The target is PqqD, the bacterial peptide chaperone of pyrroloquinoline quinone biosynthesis.

Here is its sequence: MPDTSATWRPRLASKARLRWDNVEKRHMLVFPEAALLLNETAAEILKLCDGERTVEEIVNTLAHQFVGTDRTLMAEEVMDLLTRIRTRGLLET

And here is the starting minibinder: QKKKKKKKKRKLIKELIKELKELIKKLKEKGEEEGEEIKKMIYYLNIQLDYFEEADPDEYTIEELEEHLRNVRIIRANSGNNKSLRKFLDRFYQ

Predicted starting complex, target first:
């Protein structure tokens, strides 16, 4: 069954942790073998991935938070990030 | 069986912490001569160390822990080689 924005409730894997990088002055997602540097939008998306919100709810929250951002573009960015994170095994299944 | 696997994970995490600390110590001895690149490596190794000091063994597989331990040991064995250190930074910074 394909994931949809109305049914999928993403949760970060417990091995993946958000941290601040003082060298690059950006958030990073840290896991056993590496870290991913995150832009501001990516960091805010992952803060909301607690298993309690659908993708649609995440997009709505961020569209209100980042005034001037097209909701369709925000939804695209959220899905792109979540797909990449899931491919790395960094989301709960 | 489950208790035995958890004990092995704790042992691997302890060994990983030990290897990270020894690598950091070795690089600190070197890094005051080598400059920015070594300082960056030490910074990211401390992030890894903090990560594993907070680790819950139930969050990892034995294979994941063994793979990372092998990688740290390879880096430590080649820490006199700037090319090997560069490869570590490139892998960590994705």
């Amino acid at each position: 069954m394909p994931d949809t924005s109305a049914t999928w409730r993403p949760r970060l894997a417990s091995k993946a942790r958000l941290r601040w990088d003082n060298v690059e002055k950006r958030h990073m997602l840290v896991f056993p073998e590496a870290a991913l540097l995150l832009n501001e939008t990516a960091a805010e998306i992952l803060k909301l991935c607690d298993g309690e919100r659908t993708v649609e709810e995440i997009v709505n929250t961020l569209a209100h938070q980042f005034v001037g951002t097209d909701r369709t573009l925000m939804a695209e960015e959220v899905m792109d990030l979540l797909t990449r994170i899931r491919t790395r095994g960094l989301l709960e299944t | 069986q489950k208790k035995k696997k958890k004990k092995k994970k704790r042992k691997l995490i302890k060994e990983l912490i030990k290897e990270l600390k020894e690598l950091i110590k070795k690089l600190k001895e070197k890094g005051e001569e080598e400059g920015e690149e070594i300082k960056k490596m030490i910074y990211y190794l401390n992030i890894q160390l903090d990560y594993f000091e907070e680790a819950d063994p139930d969050e990892y597989t034995i294979e994941e822990l063994e793979e990372h331990l092998r990688n740290v040991r390879i880096i430590r064995a080649n820490s006199g080689n700037n090319k090997s250190l560069r490869k570590f930074l490139d892998r960590f910074y994705q």

Every structure and binding outcome that follows is a computed prediction, not a laboratory measurement.

We begin with Y44Q, and between this mutant and the starting design, our incumbent, neither is predicted to be the better binder. Tyr44, on the binder's second helix, rests against the target's Asp21 and hydrogen-bonds to it. Glutamine finds no lasting partner, and the salt bridge from binder Lys40 to target Glu24 goes too. These contacts seem dispensable, but with nothing gained we keep the tyrosine.

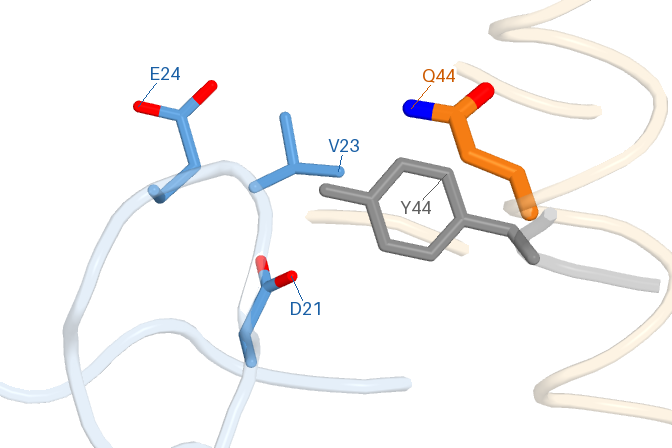
Y44Q near target Asp21, Val23 and Glu24, with the old side chain gray, the new one orange and target residues blue. In every panel, a dashed line is a polar contact in that particular model; the text goes by what most predictions agree on, which may be fewer bonds.

With Q94D in place, the binder is expected to hold the target about as well as the incumbent. Gln94, at the binder's C-terminus, hydrogen-bonds to target Arg88 and pairs backbone to backbone with target Ala35. Aspartate might have formed a salt bridge with that arginine, but it only grazes it. Gln94 stays.

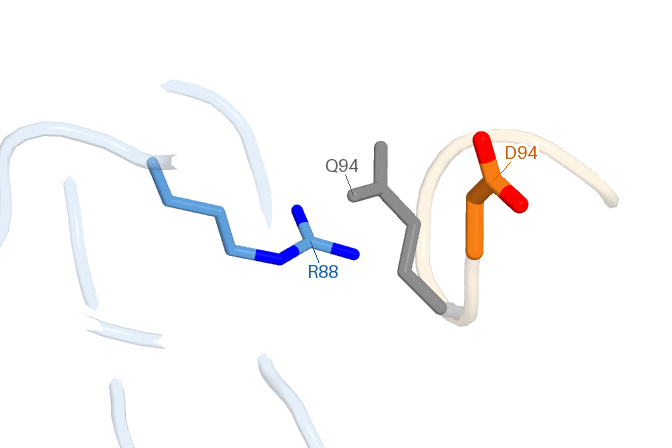
Q94D beside target Arg88, with the old binder laid onto the new pose.

For predicted binding, Y43R is inconsequential. On the second helix, Tyr43 lies against the target's Asn22 and Val23 and hydrogen-bonds to its Asp21 and the Asn22 backbone. Arginine still reaches Val23 and forms a salt bridge with Asp21, so one long, polar side chain may be standing in for another. The incumbent is unchanged.

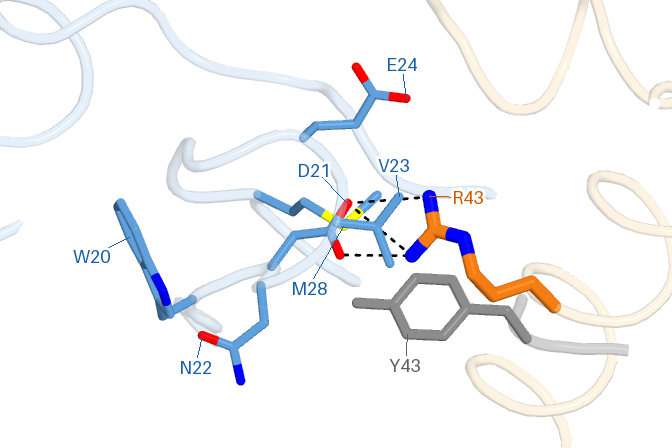
Y43R with target residues including Asp21, Asn22 and Val23.

The A55R mutant's computed affinity sinks below the incumbent's. Ala55 sits in a binder loop, just brushing the target's Arg17. Repulsion between the arginines is a reasonable guess, but the mutant's placement is too uncertain to show it. We keep alanine.

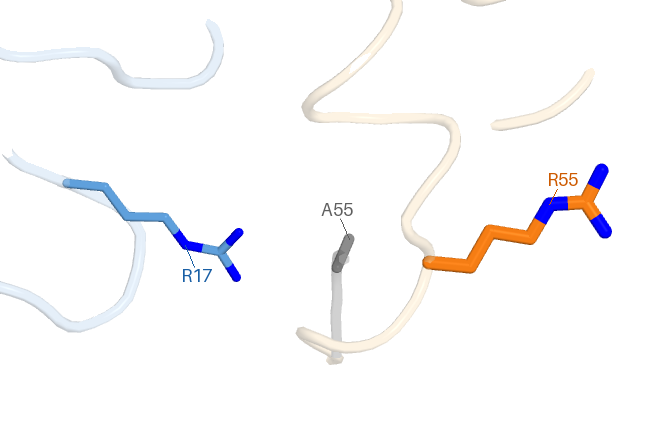
A55R beside target Arg17.

Between the incumbent and V72Y, the better predicted binder is the mutant, by far. Val72, in the loop after the third helix, has no stable contact with the target. Tyrosine reaches across, hydrogen-bonding to the backbone of target Pro32 and leaning on target Glu33. The binder's His68 and Asn71 also gain hydrogen bonds to Glu33, so the benefit may come from tightening this whole neighborhood. This mutant becomes the incumbent.

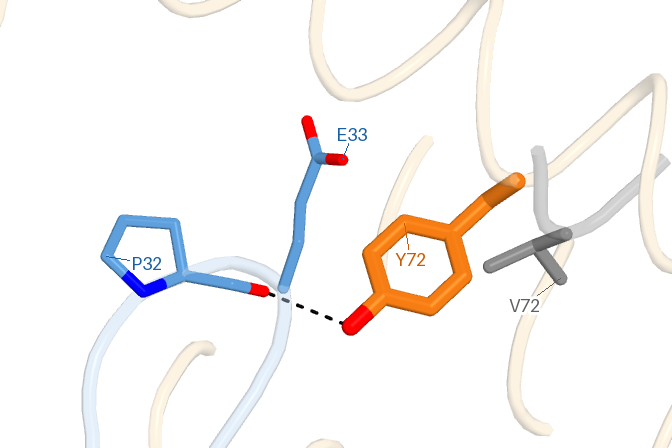
V72Y with target Pro32 and Glu33.

With H68K in place, modelled binding is far worse. His68, on the third helix, sits against the target's Pro32 and Glu33 and hydrogen-bonds to the glutamate. Lysine offers a complementary charge, yet no reliable complex emerges. Perhaps a flexible chain cannot replace the fit of a compact polar ring. His68 stays.

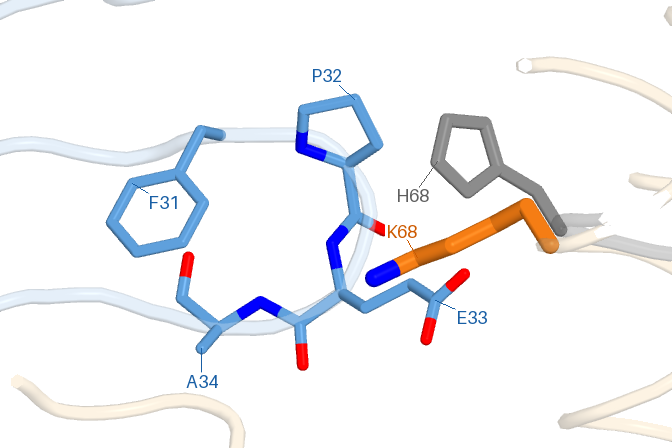
H68K laid onto the earlier design's pose, with target Phe31 through Ala34.

Now A55R is tried on the Tyr72 incumbent, and for predicted binding it is very harmful. Where alanine only skims target Arg17, the new arginine presses against it, positive charge beside positive charge. It gains a hydrogen bond to the backbone of target Ser14, but binder Tyr51 loses its backbone hydrogen bond to Arg17. Crowding and repulsion would fit both appearances of this swap, and we leave it behind.

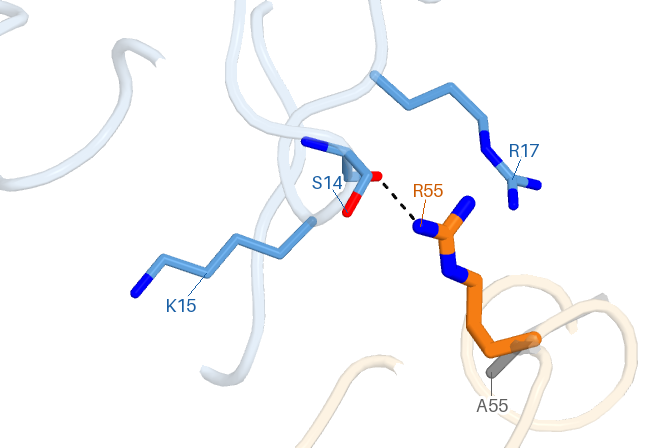
A55R with target Ser14, Lys15 and Arg17.

The Y72I mutant's predicted affinity falls far below the incumbent's. Isoleucine loses the tyrosine's hold on target Pro32 and Glu33, and the hydrogen bonds from binder His68 and Asn71 to Glu33 vanish with it. We are essentially back at valine, which suggests that this position needs the tyrosine's reach or hydroxyl, beyond simple hydrophobicity. Tyr72 remains.

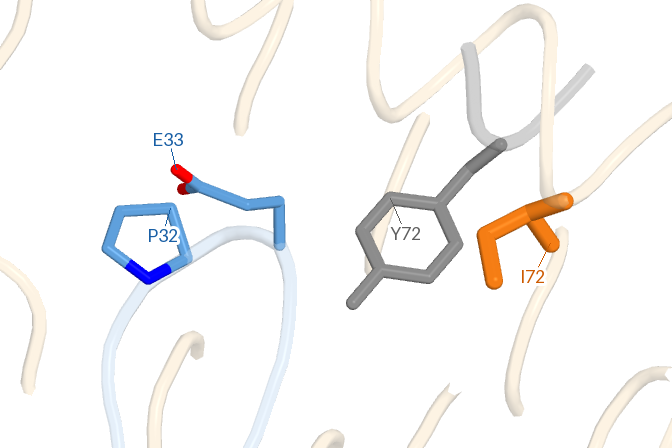
Y72I with target Pro32 and Glu33.

Compare F52L with the incumbent, and the prediction strongly favors the incumbent. Phe52, on the second helix, lies against target Pro32, whereas the leucine mutant cannot be placed with confidence. Aromatic faces pair well with proline rings, and that may be what leucine lacks. We keep phenylalanine.

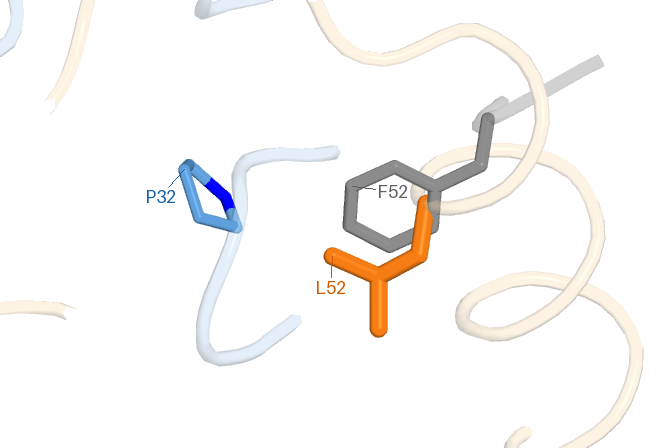
F52L beside target Pro32.

With N71Q in place, expected binding is about the same. Asn71, on the third helix, touches and hydrogen-bonds to target Glu33. The longer glutamine lets go, and binder His68 and Arg91 lose their polar links to Glu33 as well, while binder Gln48 gains contact with target Ala34. Those Glu33 links may therefore explain less of Tyr72's benefit than they first appeared to. Asn71 stays.

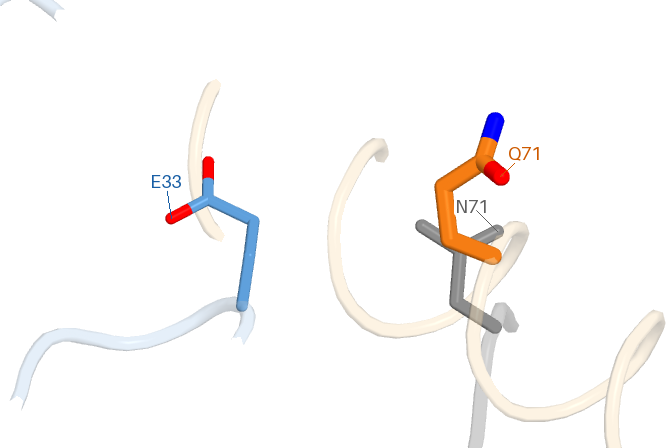
N71Q beside target Glu33.

For computed binding, I47V is beneficial. Ile47, on the second helix, meets Arg19, Met28 and Val30 on the target's strands. Valine, one carbon smaller, keeps Met28 and Val30, and binder Tyr93 regains a contact with target Leu37. A smaller hydrophobic group may let the helix settle more comfortably, though the contacts do not establish that. Val47 joins Tyr72 in the incumbent.

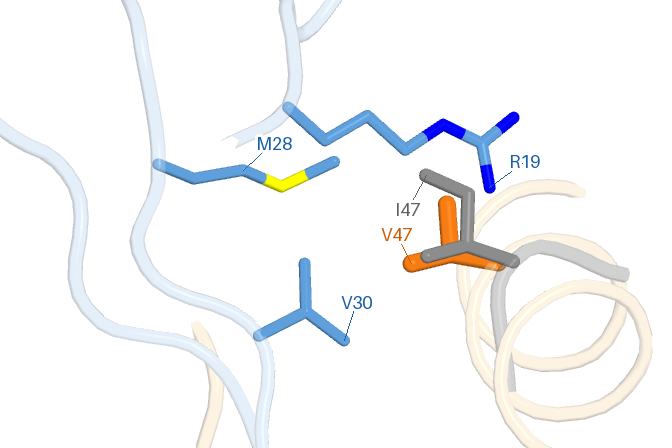
I47V with target Arg19, Met28 and Val30.

The E67D mutant's modelled affinity drops below the incumbent's. This swap shortens a side chain on the third helix while preserving its charge. Both versions make only glancing contact with target Glu33, so the contacts leave the loss unexplained. We keep glutamate.

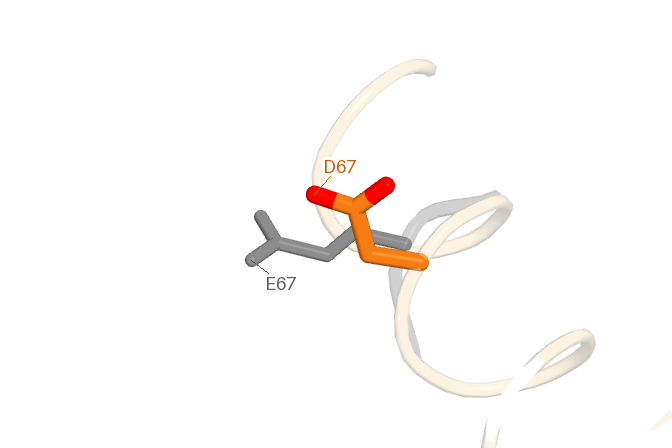
E67D, with no target residue near enough to be drawn.

Of Q48V and the incumbent, the better predicted binder is the mutant. Gln48, on the second helix, hydrogen-bonds to the backbone of target Phe31 and Pro32. Valine makes no persistent target contact, but the binder shifts. Its Tyr43 gains a hydrogen bond to the backbone of target Trp20, Tyr44 meets target Val23, and Tyr60 meets Pro32, while Val47 and Tyr51 give up some contacts.

Notice that binder His68 now bonds to the backbone that glutamine has vacated. The gain plausibly comes from this rearrangement, and we carry Val48 forward.

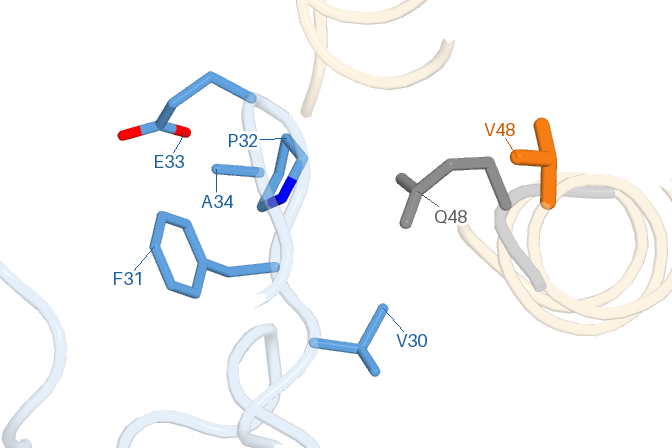
Q48V with target Val30 through Ala34.

With H68L in place, the binder is predicted to bind far worse. In the incumbent, His68 nestles against target Pro32, Glu33 and Ala34, with hydrogen bonds along the backbone from Phe31 to Ala34. Leucine still touches Pro32 and Glu33, but those bonds disappear and the binder moves. Taken with the lysine mutant, this suggests that shape and hydrogen bonding both matter. We retain histidine.

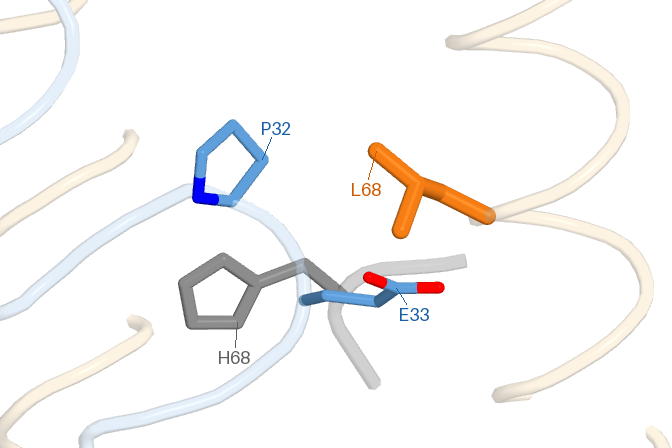
H68L with target Pro32 and Glu33, the old binder laid onto the new pose.

For expected binding, Y43M is very damaging. Tyr43 now hydrogen-bonds to the backbone of target Trp20 and Asn22 while covering Asn22 and Val23. Methionine makes neither bond and lies against target Asp21 and Met28 in a shifted complex. Unlike tyrosine, or the arginine tolerated earlier, its side chain cannot donate a hydrogen bond, which may account for the loss. Tyr43 stays.

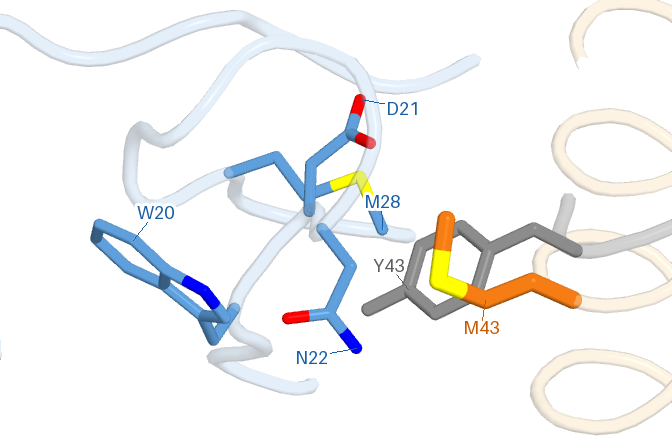
Y43M with target Trp20, Asp21, Asn22 and Met28, the old binder laid onto the new pose.

The Y43S mutant's computed affinity lands far below the incumbent's. Serine keeps a hydroxyl, but is probably too short to reach the target backbone at Trp20 and Asn22 or to cover Val23 as tyrosine does. With no trustworthy arrangement for this mutant, that remains an inference. The incumbent stands.

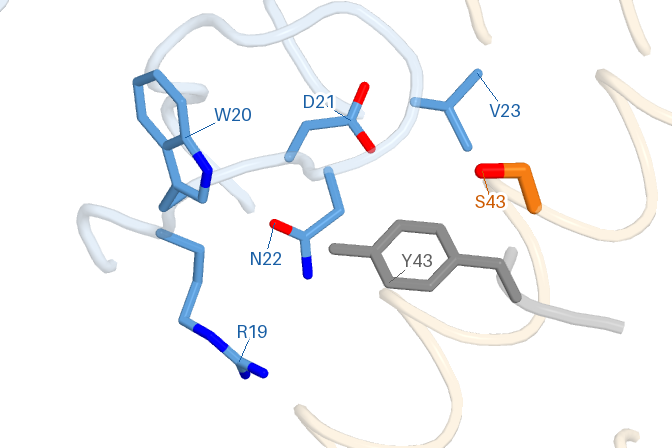
Y43S with target Arg19 through Val23.

Between E67F and the incumbent, the incumbent is by far the better predicted binder. Binder Glu67 now rests against target Glu33, and phenylalanine leaves the binding geometry unresolved. Neither a shorter acid nor an aromatic ring substitutes for this glutamate, though its contacts do not tell us why. Glu67 stays.

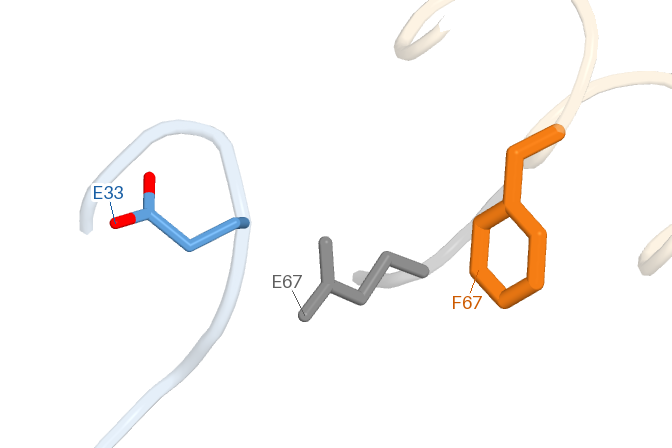
E67F laid onto the earlier design's pose, beside target Glu33.

The best design overall therefore carries I47V/Q48V/V72Y. It is predicted to bind far better than the start, and its interface is modelled with confidence.

Here is its sequence: QKKKKKKKKRKLIKELIKELKELIKKLKEKGEEEGEEIKKMIYYLNVVLDYFEEADPDEYTIEELEEHLRNYRIIRANSGNNKSLRKFLDRFYQ

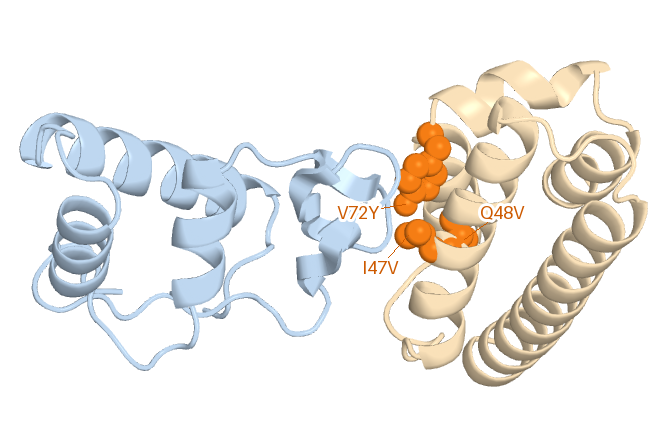
The whole final complex, with the target pale blue, the binder pale orange and the I47V/Q48V/V72Y side chains as orange spheres.

So what does PqqD want from a binder? The predictions favor rings that lie against its loops and hydrogen-bond to its backbone. Around target Pro32, that means histidine at binder position 68, supported by the aromatic Phe52 and by Tyr72, which ends up against target Ala35. Along target Trp20 to Val23, it means a long hydrogen-bond donor at binder position 43: tyrosine, or arginine at least in the starting design. Binder Tyr51 also spans the target's strands, and binder Asp50 and Glu54 pair with target Arg19 and Arg17, although no swap tests those positions.

The predictions also favor compact valines at binder positions 47 and 48, even at the cost of glutamine's hydrogen bonds, and glutamate at 67. Positions 44, 71 and 94 each tolerate the swap tried there. What they advise against in the binder is arginine at 55 beside target Arg17, a small aliphatic residue at 72, a short or nonpolar side chain at 43, and giving up the rings at 52 and 68.